Reshaping a minibinder for a DUF4426 domain-containing protein

The binder covers a patch of strands and loops on its target, a DUF4426 domain-containing protein from Betaproteobacteria. Valine, proline and alanine lie there alongside polar and positively charged side chains. The structures and binding effects described here all come from computation, not from measurement.

The target sequence is MPRLISRSLALLALFALATSAPAAGNLAPQTSSQSSVTVKVTPQSLAGAEWAFELVFDTHTQDLKDEPLNSAVLVVDGGAPSAATDWKGDAPGGHHRKGVLRFKAPPGSAANVELRLKRPAESAPRVFRWQLR

The starting minibinder, 66 residues long, is MKKLKRKYKLKYIKFDDILYVFLRREDEKEWINLGEFVGDTDKILKEIIKKLKEPIEDLEIVSNVQ

Predicted starting complex, target first:
Amino acid sequence: MPRLISRSLALLALFALATSAPAAGNLAPQTSSQSSVTVKVTPQSLAGAEWAFELVFDTHTQDLKDEPLNSAVLVVDGGAPSAATDWKGDAPGGHHRKGVLRFKAPPGSAANVELRLKRPAESAPRVFRWQLR
Amino acid sequence: MKKLKRKYKLKYIKFDDILYVFLRREDEKEWINLGEFVGDTDKILKEIIKKLKEPIEDLEIVSNVQ
């Protein structure tokens, strides 16, 4: 493998701040409503080799141009963030979009699951959390 | 230094002031986390890309939503 050296200029302990969002029981849907866009995330499967999350975007006024495959990270038990491996859903555009976002399951058992989603033109991520144990 | 013949993709996601950078072989689904960085995005990406292009012959940069 090539020599890949990560360069940290300064790393903020943002993980402690991210724990302020409410934790959901088991696999309950989580909803974030702000900036006239509602995003609902429902875990479909958190077992096996791939984890699947249903995403539903709704707005009354905006044209939904999100690219979820390239705008989300998954954090499990405070580990290293991982990127999505697949997105199958409605094409960009319109006022309502639905699809399934997939990640490779982390090794071992999981207790705390966090999905972070970057929406276009939003500076802070939308954060969705589940407590499985 | 041995050049890698496979194609690789690099992508990044920025949340607030933290830049997340990932690398993947084009024939695999899993992204390898290269780290989290704070600072100027363009400078950070230039340094990462420069180091990757030394061992990787074919690297495609995939930009993400800002």
């Amino acid at each position: 493998m090539p020599r890949l050296i990560s360069r940290s200029l300064a790393l903020l302990a943002l993980f402690a701040l991210a724990t302020s969002a409410p934790a959901a029981g088991n696999l309950a849907p989580q909803t974030s409503s702000q900036s006239s866009v509602t995003v609902k995330v429902t875990p479909q499967s958190l077992a096996g080799a791939e984890w699947a999350f249903e995403l539903v975007f709704d707005t009354h006024t905006q044209d939904l141009k999100d690219e979820p495959l390239n705008s989300a990270v998954l954090v499990v038990d405070g580990g290293a963030p991982s990127a999505a491996t697949d997105w199958k859903g409605d094409a960009p555009g319109g006022h309502h979009r639905k699809g399934v976002l997939r990640f490779k399951a982390p090794p071992g058992s999981a207790a705390n699951v966090e999905l972070r989603l970057k929406r276009p033109a939003e500076s802070a991520p939308r954060v969705f959390r589940w407590q499985l144990r | 230094m041995k050049k890698l013949k496979r194609k690789y993709k690099l992508k990044y996601i920025k949340f607030d002031d933290i830049l997340y950078v990932f690398l993947r072989r084009e024939d695999e689904k899993e992204w390898i986390n290269l780290g989290e960085f704070v600072g100027d995005t363009d400078k950070i990406l230039k340094e990462i890309i420069k180091k990757l292009k030394e061992p990787i012959e074919d690297l495609e940069i995939v930009s993400n939503v800002q």

Every swap is in the binder, and each mutant is built on and compared with the current lead, initially the starting design.

What does K14R do at a first-strand position that only grazes target K118? Predicted binding is essentially unchanged, and the starting design stays. Arginine keeps the positive charge and the same marginal contact.

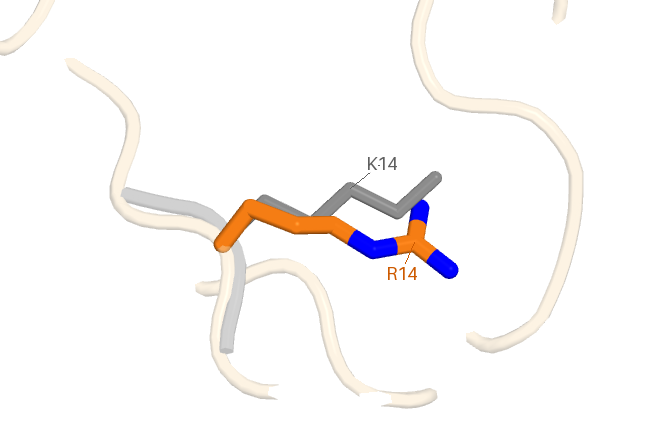
K14R with no target residue close enough to draw; close-ups show old side chains in gray, new ones in orange and target residues in blue. In every panel, a dashed line is a polar contact in that particular model; the text counts only contacts that most of the models share.

What comes of F15M/N33F, where F15 lies against target V73, R116, L117, K118 and P125, and N33 hydrogen-bonds to the backbone of target P81? The modelled interaction gets much stronger, and this mutant becomes the current lead. The pose shifts, with M15 keeping the old partners and adding target A72, while F33 rests on target A80 and P81. Flexible methionine may fit its site better, and aromatic rings often stack well on proline, but neither swap can be credited separately.

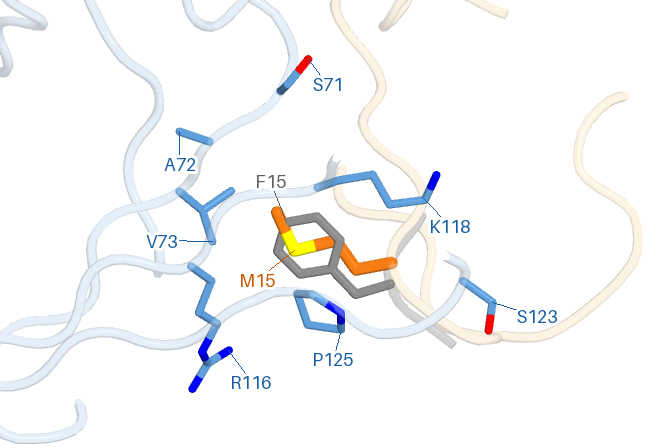
F15M among target S71, A72, V73, R116, K118, S123 and P125.

How does M15L/Y20L/F22N/E30Y fare? Besides M15's site, it alters Y20 and F22, which both cover target V73 and P81, and E30, which forms a salt bridge with target K104. Predicted binding is sharply reduced, and the mutant is dropped. It cannot be placed reliably on the target, plausibly because two aromatic surfaces are gone, along with Y20's hydrogen bond to target R116.

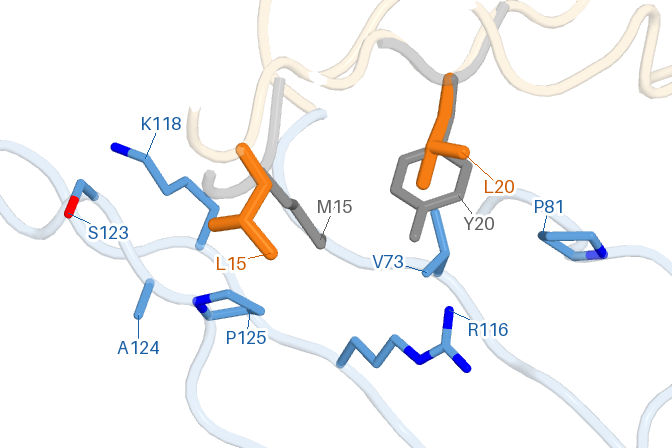
M15L and Y20L laid onto the earlier pose, near target V73, P81, R116, K118 and P125.

What about R24K/L52M, at second-strand and helix positions with no lasting hold on the target? The modelled interaction stays about the same, so neither swap is kept. Both preserve the side chain's general character, and neither creates a steady contact.

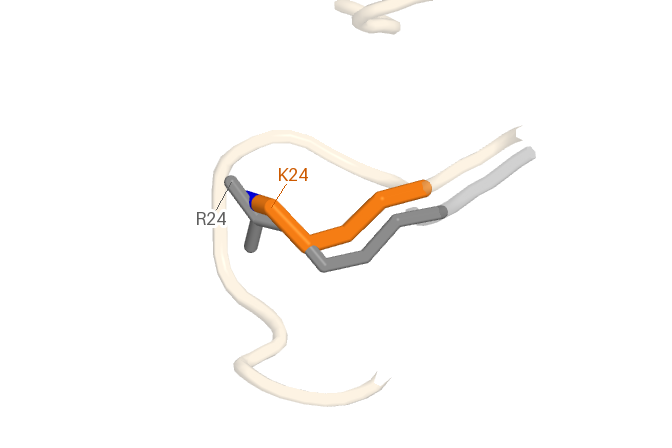
R24K, with no target residue near enough to show.

Does V65D matter, in a loop where the current lead's valine has no regular partner? Predicted binding hardly moves, and valine stays. Aspartate finds no partner either, which may be why the added charge is tolerated.

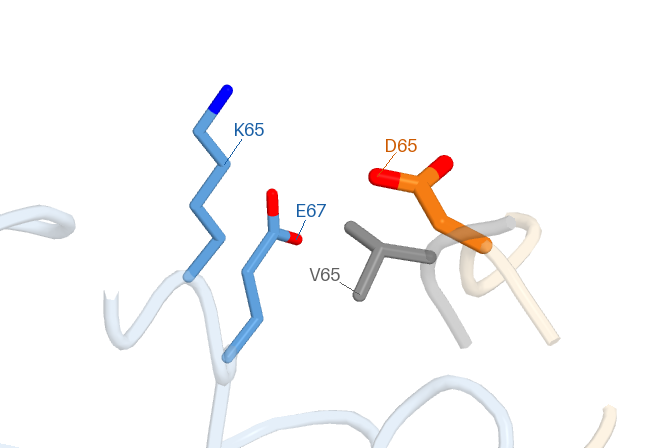
V65D with target K65 and E67.

What follows from E30D/V62Y, given that E30 pairs with target K104 and V62 just brushes target N70? The mutant is expected to bind about as well as the current lead and is not adopted. The shorter aspartate preserves the salt bridge, and tyrosine leans on target N70 without evident net benefit.

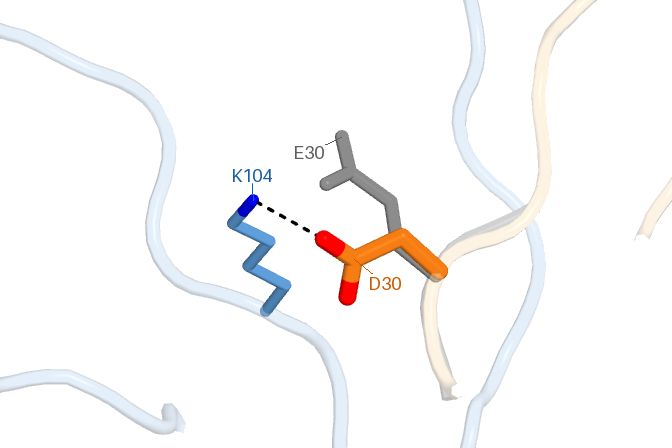
E30D beside target K104.

And V62I alone, which enlarges that valine near target N70 by one carbon? Predicted binding is again unchanged, and V62 remains. Isoleucine, like tyrosine, makes fuller contact with the asparagine, suggesting that extra bulk against this polar residue is worth little.

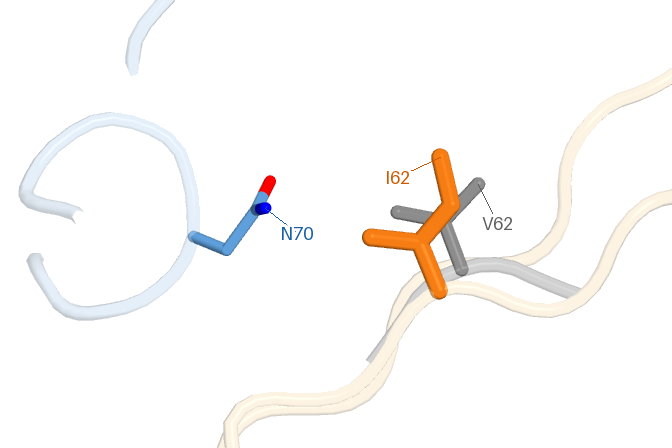
V62I beside target N70.

What happens with S63G, which removes a fourth-strand side chain that skims target N70? This mutant is predicted to bind more tightly and becomes the current lead. Glycine makes the same faint contact, so the contacts do not explain the gain. Added backbone freedom is one possibility.

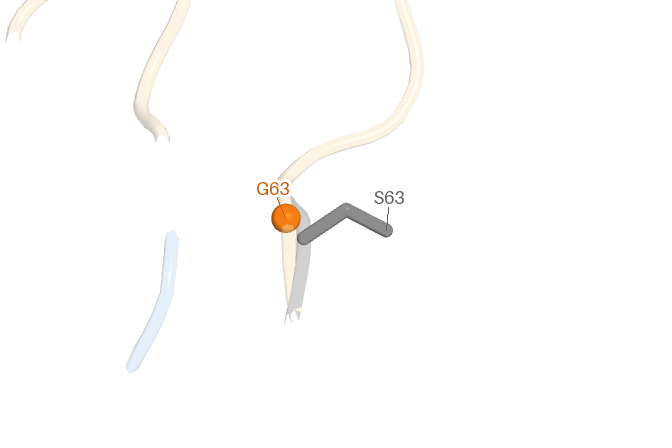
S63G, with no target residue in drawing range.

What is the effect of R6G/E30A/T41V/E47I, where only E30, through its salt bridge to target K104, steadily engages the target? Predicted binding is improved, and all four swaps carry forward. A30 scarcely reaches the lysine, so that bridge appears dispensable. Elsewhere, binder K11 gains a hydrogen bond to the backbone of target A84, binder Q66 settles against target K118, and M15 loses touch with target L117. The benefit may be indirect and cannot be assigned to one swap.

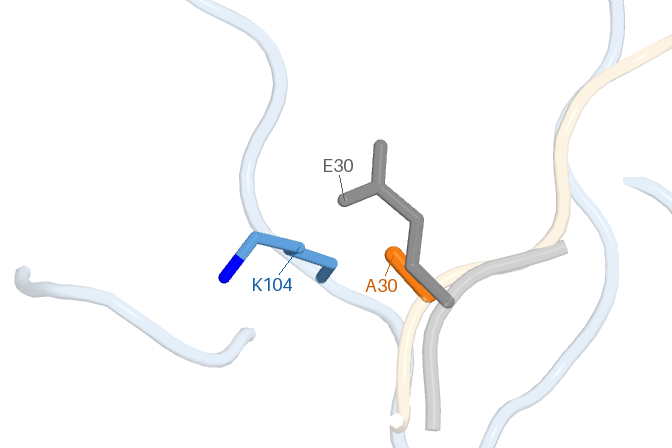
E30A next to target K104.

How does the binder respond to K11F/Y12T/F22W/W31V? K11 hydrogen-bonds to target L69, N70 and A84, Y12 grazes target N70, F22 covers target V73 and P81 through A83, and W31 engages target A83 and A84. The mutant is expected to be a far weaker binder and is set aside. In a shifted pose, W22 keeps the old partners, T12 has none, F11 rests on target N70 and A83, and V31 meets target T85. Losing the hydrogen bonds of K11 and W31 is a likely cost.

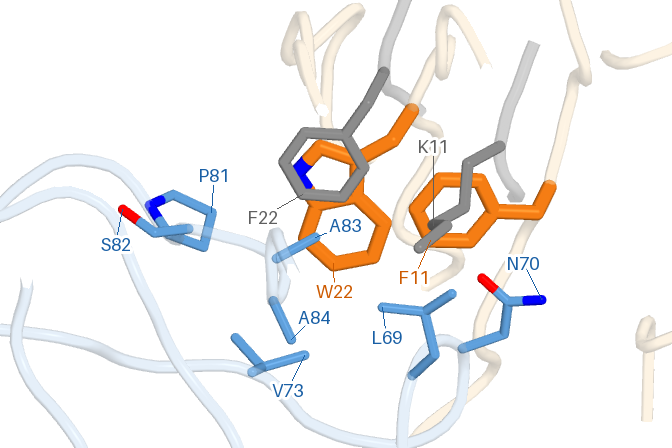
F22W and K11F with target L69, N70, V73 and P81 through A84.

Where does M15F/W31Y lead? M15 nestles among target A72, V73, R116, K118 and P125, while W31 lies on target A83 and hydrogen-bonds to the A84 backbone. The modelled interaction gets much weaker, so the current lead stands. F15 trades target A72 for L117, Y31 keeps the A83 contact without the hydrogen bond, and binder Q66 leaves target K118. Either the rigid ring at 15 or the loss of tryptophan's ring NH could be responsible.

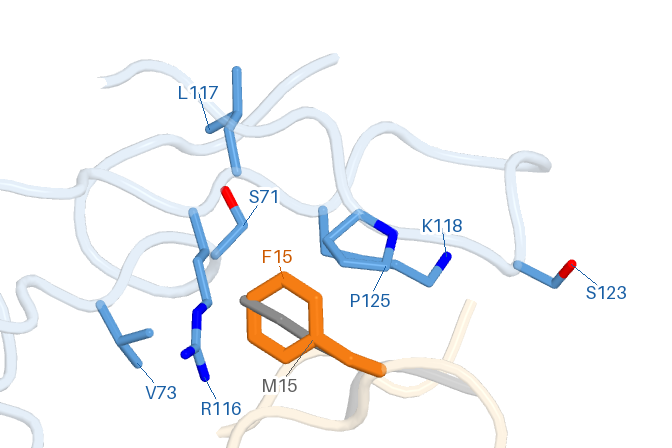
M15F among target S71, V73, R116, L117, K118, S123 and P125.

What does K11F do by itself, replacing the lysine that bonds to target N70 and the backbone of L69 and A84? The mutant is predicted to bind far more weakly, and lysine stays. Phenylalanine touches target N70 and A83, but its side chain cannot donate hydrogen bonds. Binder W31 also loses its bond to target A84, and Q66 its contact with target K118. This swap alone suffices for a large loss, probably because the site's exposed oxygens call for a donor such as lysine's amine.

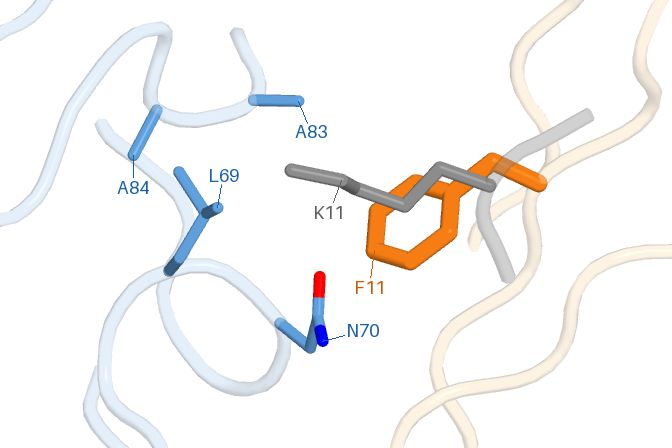
K11F with target L69, N70, A83 and A84.

What about I13M/F22I/F33P/E36R? I13 sits on target N70 and S71, F22 and F33 both press against target P81, and E36 only brushes that proline. Predicted binding falls steeply, and none of the swaps is kept. No dependable pose emerges. Removing both rings probably uncovers the target loop, and proline may also disrupt the binder's third strand.

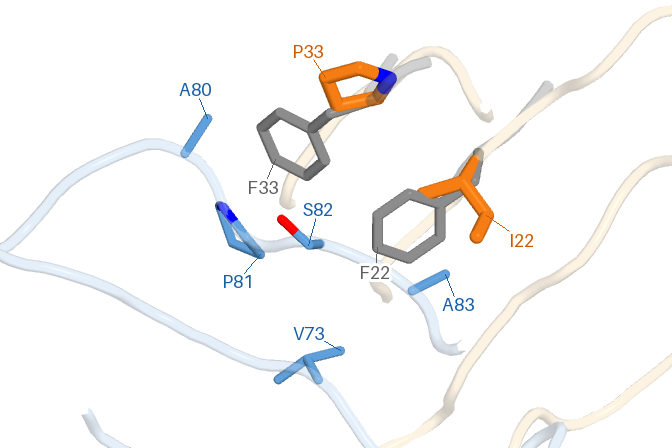
F33P and F22I laid onto the earlier pose, with target V73 and A80 through A83.

How does F22V/N64S turn out, when F22 spans target V73, P81, S82 and A83, and N64 lightly touches target N70, S71 and K118? It is expected to be a much weaker binder and is discarded. Its position on the target is uncertain. Valine's short reach is the likelier cause, given how little N64 touched, though the two swaps are not separated.

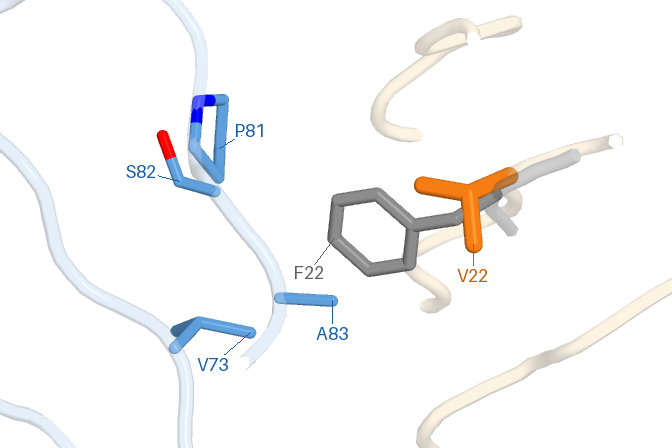
F22V with target V73, P81, S82 and A83.

What results from Y12D/M15Y/E36R/Q66K? Y12 and E36 make only glancing contacts, M15 fills the site around target V73 and P125, and Q66 lies against target K118. The modelled interaction weakens greatly, leaving the current lead in place. Without a trustworthy pose the reasons are tentative: tyrosine may fit methionine's site poorly, K66 may repel the target lysine, and aspartate is a poor strand former.

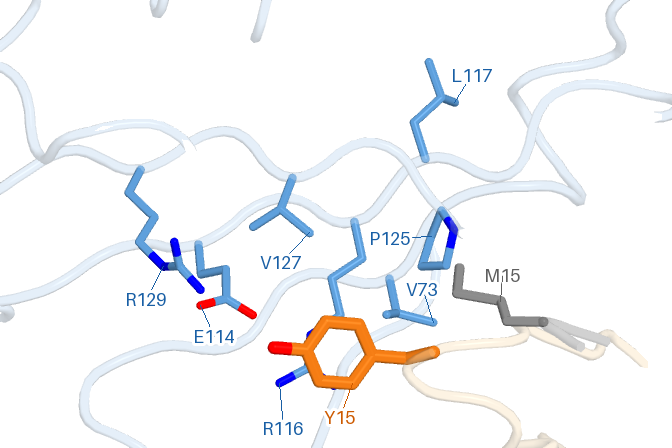
M15Y laid onto the earlier pose, near target V73, E114, R116, L117, P125, V127 and R129.

What does K14R/Y20D/K29Y/F33E bring? Both lysines are peripheral, whereas Y20 covers target V73 and P81 and bonds to target R116, and F33 covers target A80 and P81. Predicted binding is greatly reduced, and the mutant is not retained. No bound arrangement is convincing. Since K14R was neutral earlier, suspicion falls mainly on the two carboxylates replacing rings over a nonpolar surface.

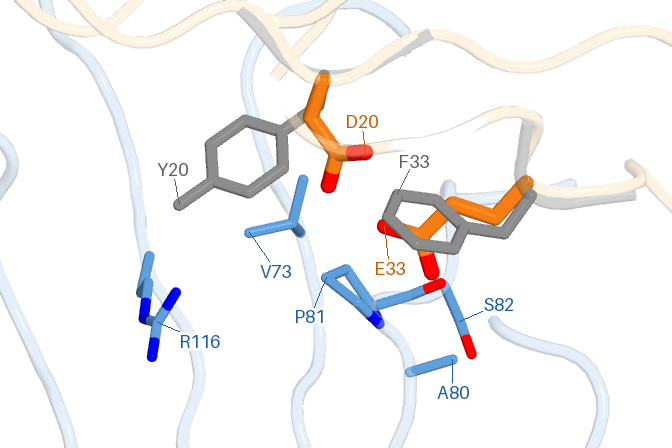
Y20D and F33E laid onto the earlier pose, with target V73, A80, P81, S82 and R116.

Does Y12L make a difference, where tyrosine only skims target N70? The mutant is predicted to bind more weakly, so tyrosine stays. Leucine has no steady target contact. Binder I13 and M15 pick up target V73 and L117 respectively, but K11 loses its bond to target A84 and Q66 leaves target K118. Y12 may therefore help position its neighbours.

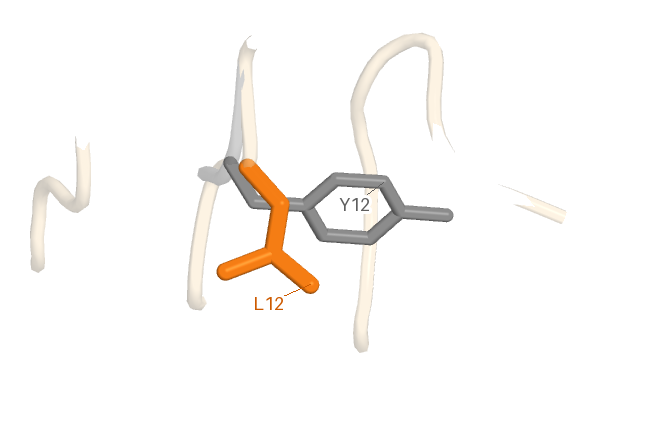
Y12L, with no target residue close enough to appear.

What happens with D16P/A30L/V62I/Q66L, where the first three positions make only faint contacts and Q66 rests on target K118? The modelled interaction gets weaker, and the current lead holds. P16 and L30 now meet target S123 and K104 respectively, while I62 and L66 barely reach the target. M15 loses target A72 and V73, so contact gained at the rim may come at the expense of central packing.

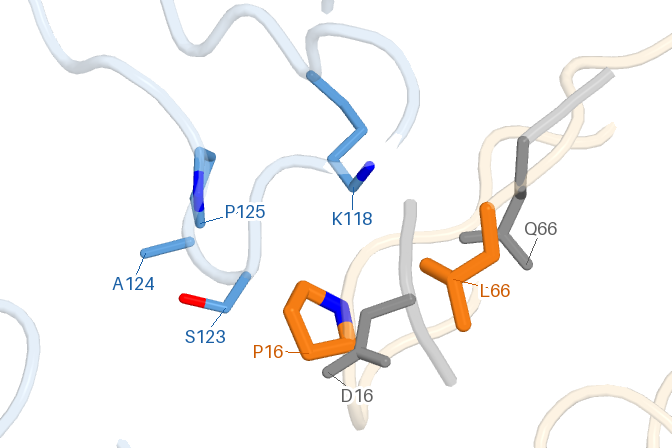
Q66L and D16P with target K118, S123, A124 and P125.

The best design overall carries R6G/F15M/E30A/N33F/T41V/E47I/S63G and is predicted to bind much more tightly than the start, with a confidently modelled interface.

Its sequence is MKKLKGKYKLKYIKMDDILYVFLRREDEKAWIFLGEFVGDVDKILKIIIKKLKEPIEDLEIVGNVQ

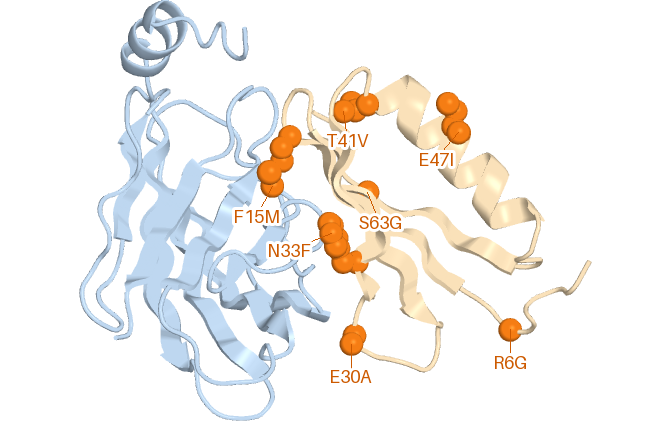
The final complex, with the target pale blue, the binder pale orange and side chains that differ from the start as orange spheres.

What, then, does this target want? The predictions favor a hydrogen-bond donor, lysine, at binder position 11, facing target L69, N70 and A84, with I13 packed alongside. They favor flexible methionine at 15, aromatic Y20, F22 and F33 around target P81, and tryptophan at 31 to bond with the target backbone, although these preferences rest on combined swaps. Single swaps support tyrosine at 12 and glycine at 63 despite their scant contact. Q66 adds contact with target K118, while the salt bridge to target K104 appears optional. The predictions argue against a nonpolar ring at 11, and against small or charged replacements for the central aromatic residues.